Reading the interface of a minibinder against 4a-hydroxytetrahydrobiopterin dehydratase

The starting design was a 73-residue minibinder that laid its third strand along a strand of the target, the 4a-hydroxytetrahydrobiopterin dehydratase from Chloroflexota. Its first helix and N-terminal loop covered the neighboring target helix. All structures and binding effects here were computed, and none was measured.

Target sequence: MNPLRNQTCTPIDESTNPLSESEIAELQSNAPHWEVETENNVKHLKRQFAFPDFSGAAAFANAVAEQANTQKHHPRLIIEPGLVLVDWWTKDIGGLHRNDFIMAVYTDDIYARWDLISGEKDEVEEASDESFPASDPPAW

Starting binder: SNGSFFNSFSNPEYLERNARYFLDRQGYEDARVEVREMSEEERKKYEAKAEVGFRIIMTYADGNEMEVEIFER

In silico complex, binder last:
């Protein structure tokens, strides 16, 4: 169905041109919930994702970060209680590339499966040995 | 792997340690991690609903970066 789904990001060199307006419009049809925003004359692809609390937002952001490591294409992530803003762009070319839209589709798919991921987390709550439960236990 | 490494620790040392662990287990031992508390001026850009925010910058060996901004409350 979605032609960008499960695609592999490609290496980019600095001679690669950012996408044109018409190329962006075409690719954006595959990621319709994402908005193109210009920051300091650089186009970014942004979407906000809602969650019931900070823990859910953090877990989602972690899953996106893992996919970014796999694809070697990395975003800016803003994590708040109940919200994650995901911001894709290609720094080396100063704009948007097909890779940004590939990653947007991965990000959407992660969010669509969030409830399933949360359900599985109930079985394996906070498995990291390096992390203690958050905040102060009652003083004794 | 379900433990979030961006979990609710308002402690930059824990954030740095958790980010380090996240990178190491994925084979990015050479990546750099920087964590700092954001100033009040920086937080204002986000309609500051939170009293404190942290910026994490992960810098990979190939020059790529991932920037994470966390506002817990």
């Amino acid at each position: 169905m979605n032609p960008l789904r499960n695609q592999t990001c490609t290496p980019i060199d600095e001679s690669t041109n950012p996408l044109s307006e018409s190329e962006i419009a075409e690719l954006q049809s595959n990621a319709p919930h994402w908005e193109v925003e210009t920051e300091n004359n650089v186009k970014h692809l942004k979407r906000q994702f809602a969650f019931p609390d900070f823990s859910g937002a953090a877990a989602f952001a972690n899953a996106v970060a893992e996919q970014a490591n796999t694809q070697k294409h990395h975003p800016r992530l803003i994590i708040e209680p109940g919200l994650v803003l995901v911001d894709w762009w290609t720094k080396d070319i100063g704009g948007l590339h097909r890779n940004d839209f590939i990653m947007a589709v991965y990000t959407d798919d992660i969010y669509a499966r969030w409830d399933l991921i949360s359900g599985e987390k109930d079985e394996v709550e906070e498995a990291s040995d390096e992390s203690f439960p958050a905040s102060d236990p009652p003083a004794w | 792997s379900n433990g979030s490494f961006f979990n609710s620790f308002s402690n930059p040392e824990y954030l740095e340690r958790n980010a380090r662990y996240f990178l190491d287990r994925q084979g990015y031992e050479d990546a750099r991690v920087e964590v700092r508390e954001m100033s009040e001026e920086e937080r204002k850009k986000y309609e500051a609903k939170a009293e404190v925010g942290f910026r994490i910058i992960m810098t990979y060996a190939d020059g790529n970066e991932m920037e994470v901004e966390i506002f817990e409350r």

Binder E67, E69 and F71 made backbone hydrogen bonds to target L77 and I79, while binder F22, Q26, Y28 and Y60 gathered around target A65, E66, N69 and H74. Every change below was in the binder, and each mutant was compared with the baseline, meaning the best design up to that point.

The first mutant combined F9K, Q26K and Y60F. F9 had no steady contact, Q26 hydrogen-bonded to target N69, and Y60 hydrogen-bonded to target N69 and H74. It was predicted to bind much more weakly. K26 formed a salt bridge with target E66, but neither new residue held N69, and F60 merely packed on H74. Losing the tyrosine hydroxyl and the glutamine amide together probably cost more than the salt bridge returned.

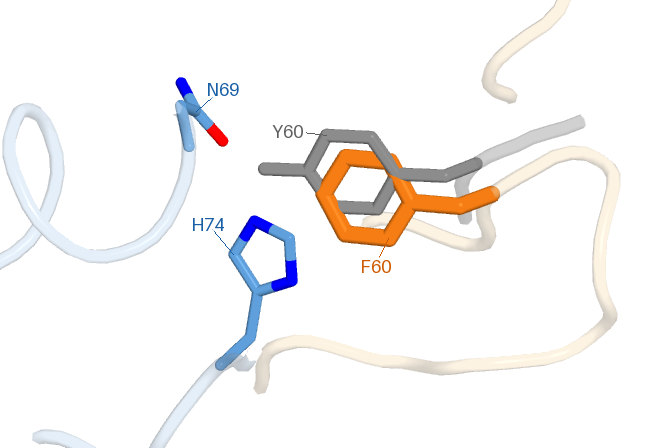
Y60F beside target N69 and H74, with the old side chain gray, the new one orange and target residues blue. Only one of the repeated predictions is pictured each time, with dashes for its possible hydrogen bonds; the description keeps to bonds found in a majority of the models.

Next came N7Q, Y28T and E69R. N7 grazed target F54 and A58, Y28 packed on target N69 and bonded to its backbone, and binder E69 had a salt bridge with target R76. Predicted affinity hardly moved. Q7 gained a hydrogen bond to target S55, while T28 lost contact. R69 put like charges together but kept its backbone bonds, and binder E67 took over the bridge to R76, which may have cushioned the reversal.

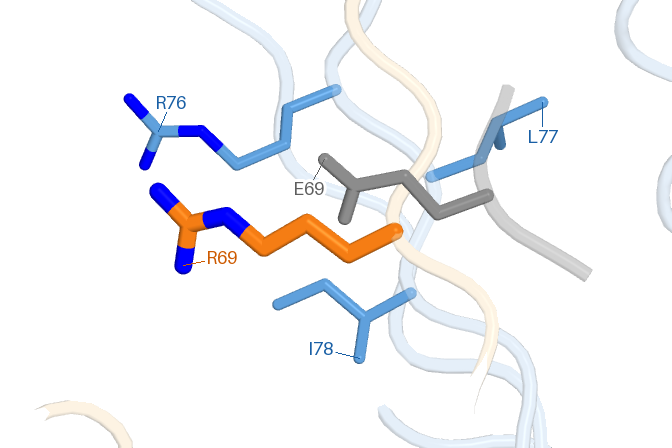
E69R with target R76, L77 and I78.

Q26M, M66L and E69L altered the partners of target N69 and R76, along with the methionine resting on target A65, H74 and P75. The mutant came out level in the prediction. M26 packed without a hydrogen bond, L66 lay against target H74, P75 and L77, and L69 packed on target I78. Binder E67 again paired with R76. Apparently the Q26 hydrogen bond was dispensable in this setting, where Y60 remained.

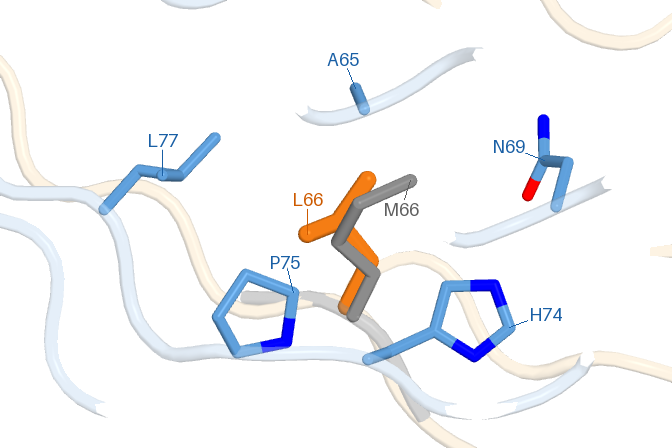
M66L among target A65, N69, H74, P75 and L77.

Another mutant carried F6S, N7G, F22Y and E72L. F6 packed on target A61, N62 and I79, and F22 on target N62, A65 and E66, whereas N7 and E72 only brushed the surface. Computed binding went down sharply. The binder shifted, S6, G7 and L72 made no steady contacts, and Y22 hydrogen-bonded to target N69 while binder Q26 let go of it. Removing the loop's hydrophobic anchor was a likely cause, though the new hydroxyl could also have contributed.

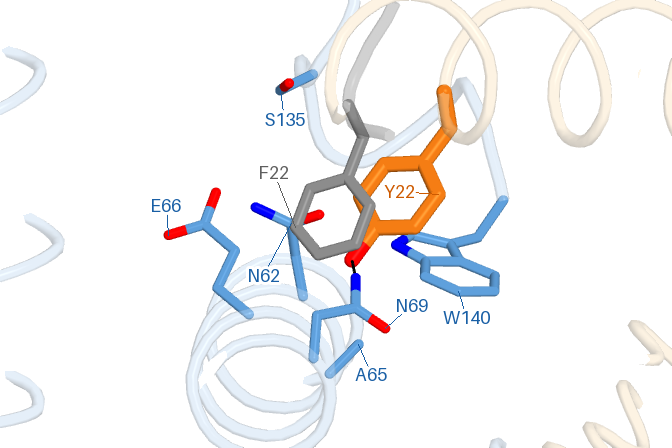
F22Y with target N62, A65, E66, N69, S135 and W140.

F9Y, Q26N and E69L changed a noncontacting loop residue, shortened the amide that reached target N69, and removed the acid facing target R76. No real difference in affinity was predicted. Y9 stayed off the target, N26 only just reached N69, and binder E67 supplied the salt bridge once more. This again suggested that the binder could spare the side-chain bonds of Q26 and E69.

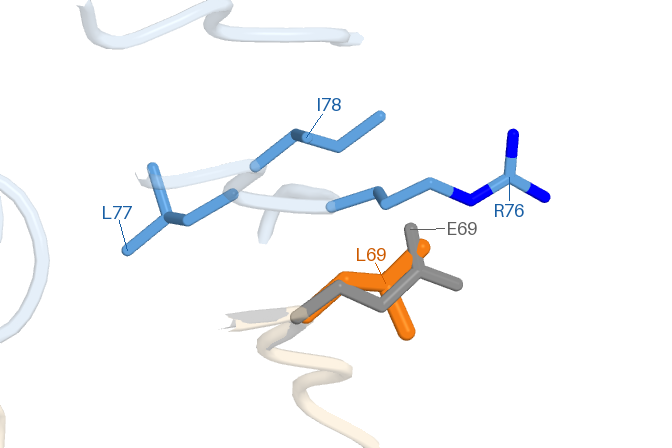
E69L next to target R76, L77 and I78.

S4T, Y60W, M66L and V68L were then tried together. S4 lightly touched the target helix, Y60 bonded to target N69 and H74, M66 sat on target A65, H74 and P75, and V68 packed on target L77 and I79. Predicted affinity fell steeply. The complex could not be placed reliably, so there were no new contacts to read. Since M66L had been tolerated earlier, suspicion fell more on the bulky tryptophan, which lacks tyrosine's hydroxyl, or on crowding by L68.

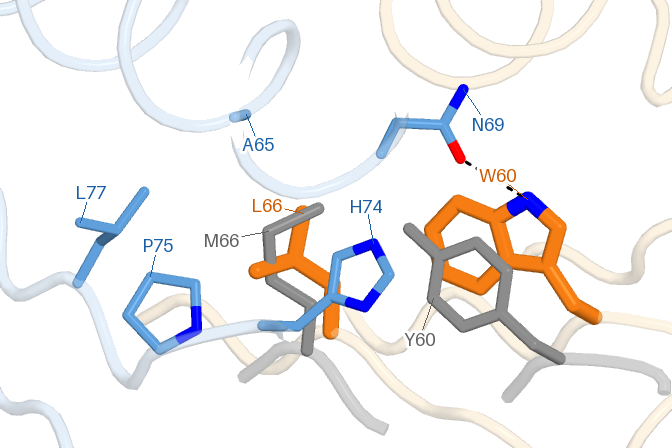
M66L and Y60W with target A65, N69, H74, P75 and L77.

In the mutant with L23N, Y60V and E67K, the old leucine had skimmed target N69, the tyrosine had bonded to target N69 and H74, and the glutamate had packed on target R76. It came out far behind in the prediction, with no dependable binding pose. Valine has neither tyrosine's reach nor its hydroxyl, and this was another large loss involving Y60, although the accompanying changes prevented a firm assignment.

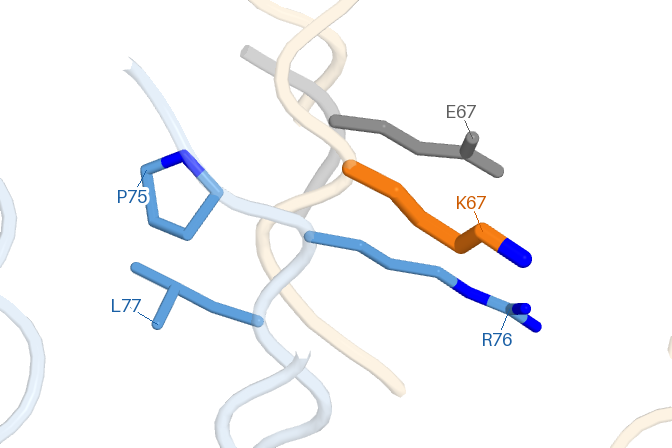
E67K overlaid on the baseline pose, with target P75, R76 and L77.

F9D, Y21W, E67R and F71K followed. F9 and Y21 had no steady contacts, E67 lay against target R76, and F71 packed on target I78 and E80. Computed binding stayed about the same, although the pose moved. D9 remained free, W21 reached target P138, K71 formed a salt bridge with target E80, and R67 made backbone bonds to target P75 and L77. With strand pairing intact, these positions seemed able to accept quite different side chains, including a positive charge beside R76.

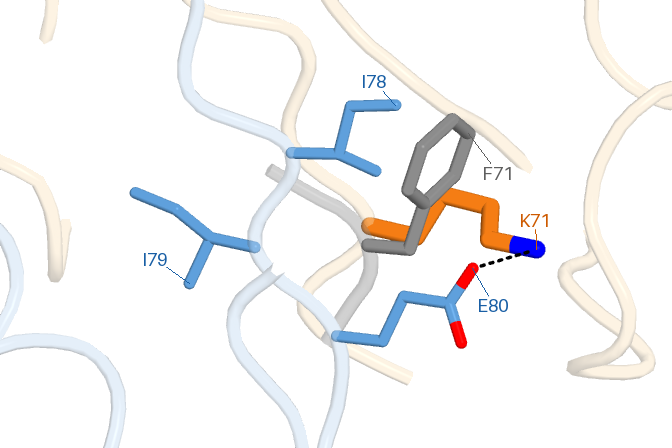
F71K with target I78, I79 and E80.

Of the residues replaced by F9S, N18K and E72T, only E72 touched the target, faintly, at P81. The changes were expected to leave affinity essentially unchanged. None of the new side chains made a steady contact, as would fit positions at or beyond the rim of the interface.

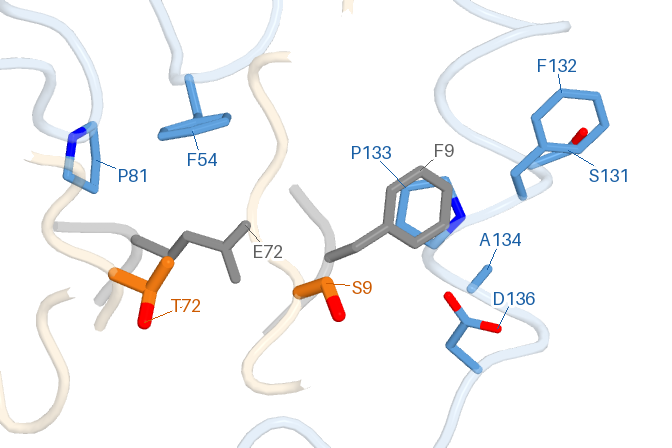
F9S and E72T with target F54, P81, S131, F132, P133, A134 and D136.

E67L, E69R, F71Y and E72G all fell in the pairing strand, where the old residues touched target R76, I78, E80 and, slightly, P81. This combination was expected to reduce affinity greatly. The backbone bonds survived and Y71 packed much as phenylalanine had, but the pose shifted. R69 now sat near target R76 with no glutamate at binder position 67 to compensate, which could explain why E69R had been tolerated before. Glycine may also have loosened the strand.

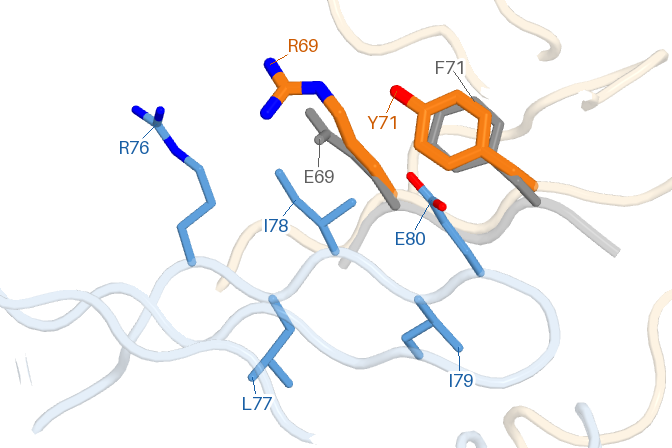
E69R and F71Y along target R76, L77, I78, I79 and E80.

F6W, V68E and F71M replaced hydrophobic residues that packed, respectively, on target A61, N62 and I79, on L77 and I79, and on I78 and E80. The mutant was predicted to bind far more weakly, and its position on the target was uncertain. Burying a carboxylate against leucine and isoleucine would be costly, making V68E a plausible cause, though the larger W6 might also have fitted poorly.

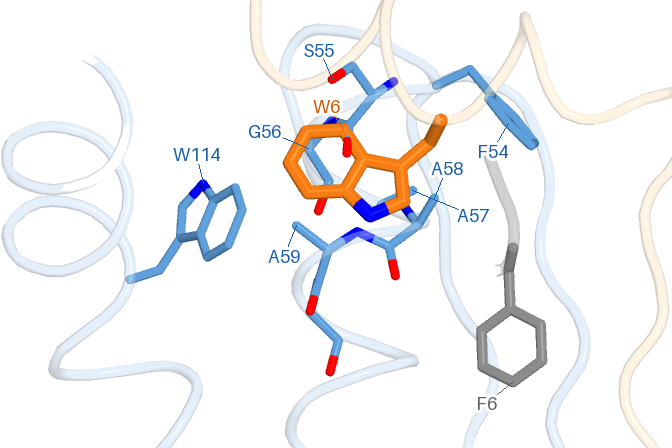
F6W overlaid on the baseline pose, with target F54 through F60 and W114.

E47R and V52I changed residues without steady target contacts, and came with E69L at the position bridging to target R76. Predicted affinity rose, and this mutant became the baseline. L69 kept the backbone bonds and the packing on target I78, binder E67 paired with R76, and binder S4 now packed on target N62 as binder F22 left it. Neither R47 nor I52 held a steady contact, and E69L had appeared in neutral mutants, so the contacts did not clearly explain the gain.

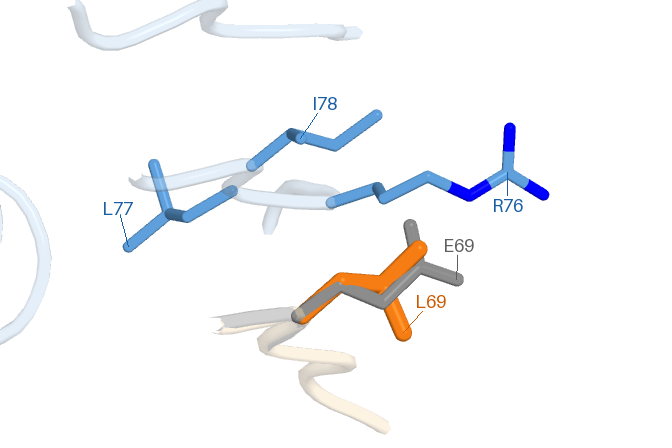
E69L against target R76, L77 and I78.

On that background came F22L, L23F, M66R and L69Q. F22 packed on target A65 and E66, L23 grazed target N69, M66 rested on target A65, H74 and P75, and L69 lay on target I78. Computed binding dropped a long way, and no trustworthy pose emerged. Arginine would bring a charge into a snug site that had accepted methionine and leucine, but the helix changes could also have disturbed the fit.

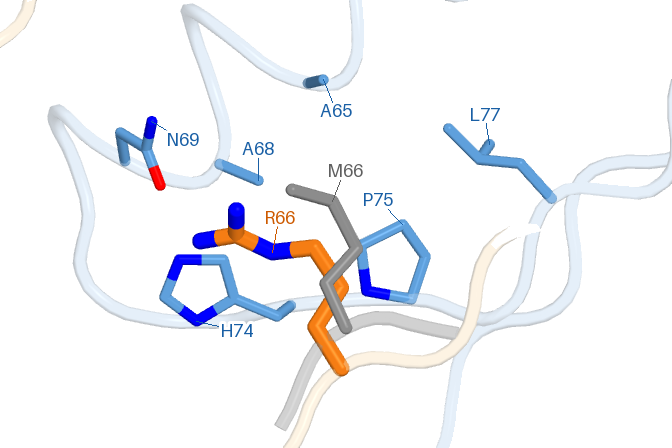
M66R overlaid on the baseline pose, with target A65, A68, N69, H74, P75 and L77.

G3Y, N64Q and V68I involved a glycine without steady contacts, an asparagine bonded to the backbone of target K72, and the valine on target L77 and I79. The prediction put this mutant on a par with the baseline. Y3 brushed target N62, Q64 added a hydrogen bond to target H74, and I68 packed on L77 but not I79. The small gains and losses may have offset each other, and the changes were not kept.

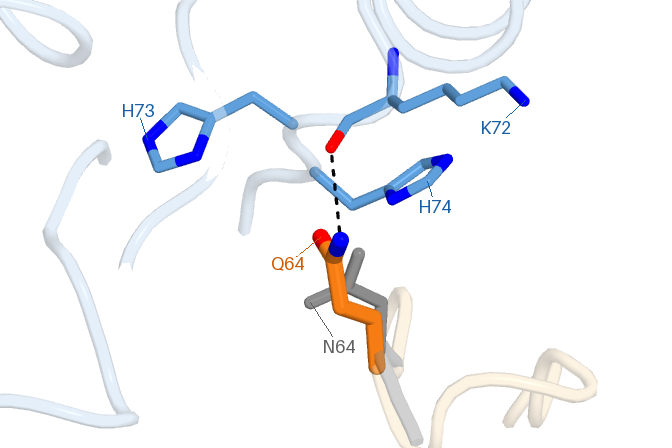
N64Q with target K72, H73 and H74.

N7L, F22Y and I70Y replaced a light contact with target S55 and A58, the ring on target A65 and E66, and the isoleucine on target F54 and I79. The result was a large fall in predicted affinity. Y70 retained isoleucine's partners and L7 grazed F54, but the binder shifted and Y22 barely met the target helix. Binder Q26 lost target N69, as in the other F22Y mutant, hinting that the hydroxyl upset the seating of the binder's helix, though it was never tested alone.

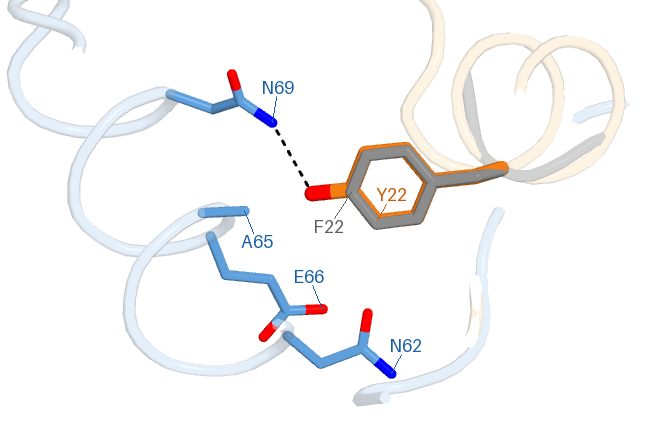
F22Y with target N62, A65, E66 and N69, the baseline binder overlaid on the mutant's pose.

S4F, F5I, Y21R and Y28F made up another mutant. S4 bonded to the backbone of target A58 and packed on target N62, F5 made a backbone bond to N62, Y21 had no steady contact, and Y28 packed on target N69 and bonded to its backbone. It was predicted to bind more tightly and became the baseline. F4 packed on target A65 and made a backbone bond to N62, while I5 settled against target F54, A58, N62 and I79 as binder F6 withdrew from the helix. F28 kept only its packing, and R21 stayed free. The rearranged loop probably covered the hydrophobic patch better, although no single change could be credited.

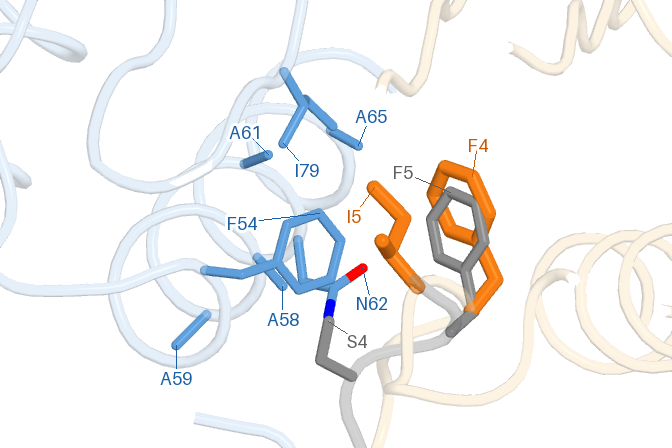
F5I and S4F with target F54, A58, A59, A61, N62, A65 and I79.

That mutant was the best design overall and came out ahead of the start in the prediction. It carried S4F, F5I, Y21R, Y28F, E47R, V52I and E69L. Its interface was confidently modelled and included a salt bridge from binder R47 to target E80.

Final binder: SNGFIFNSFSNPEYLERNARRFLDRQGFEDARVEVREMSEEERKKYRAKAEIGFRIIMTYADGNEMEVLIFER

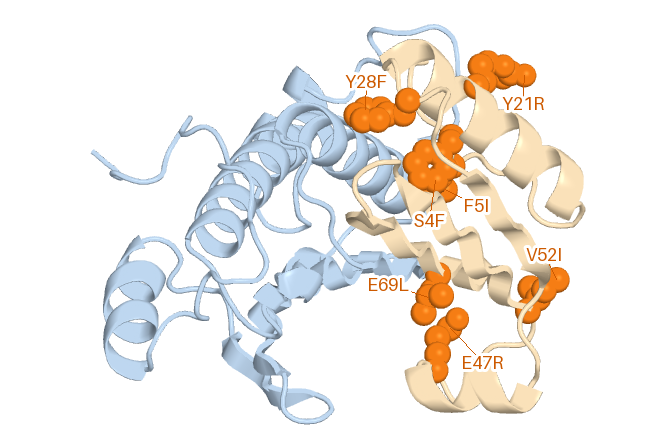
The final complex, with the target pale blue, the binder pale orange and side chains differing from the start as orange spheres.

For this target, the predictions favored a strand whose backbone paired with target L77 and I79 through binder positions 67, 69 and 71. The side chains there were fairly flexible, with glutamate at 67 serving target R76 and leucine at 69 covering target I78. The intervening positions suited nonpolar residues: methionine or leucine at 66, valine or isoleucine at 68, and isoleucine at 70. Against the target helix, the predictions favored F4, I5 and F22 on the binder, with binder Y60 bonding to target N69 and H74.

The things to avoid, all inferred from combined changes, were replacing binder Y60, putting tyrosine at 22, stripping the N-terminal loop of its hydrophobic anchor, burying a charge at 66 or 68, and placing arginine at 69 without an acid nearby to balance target R76.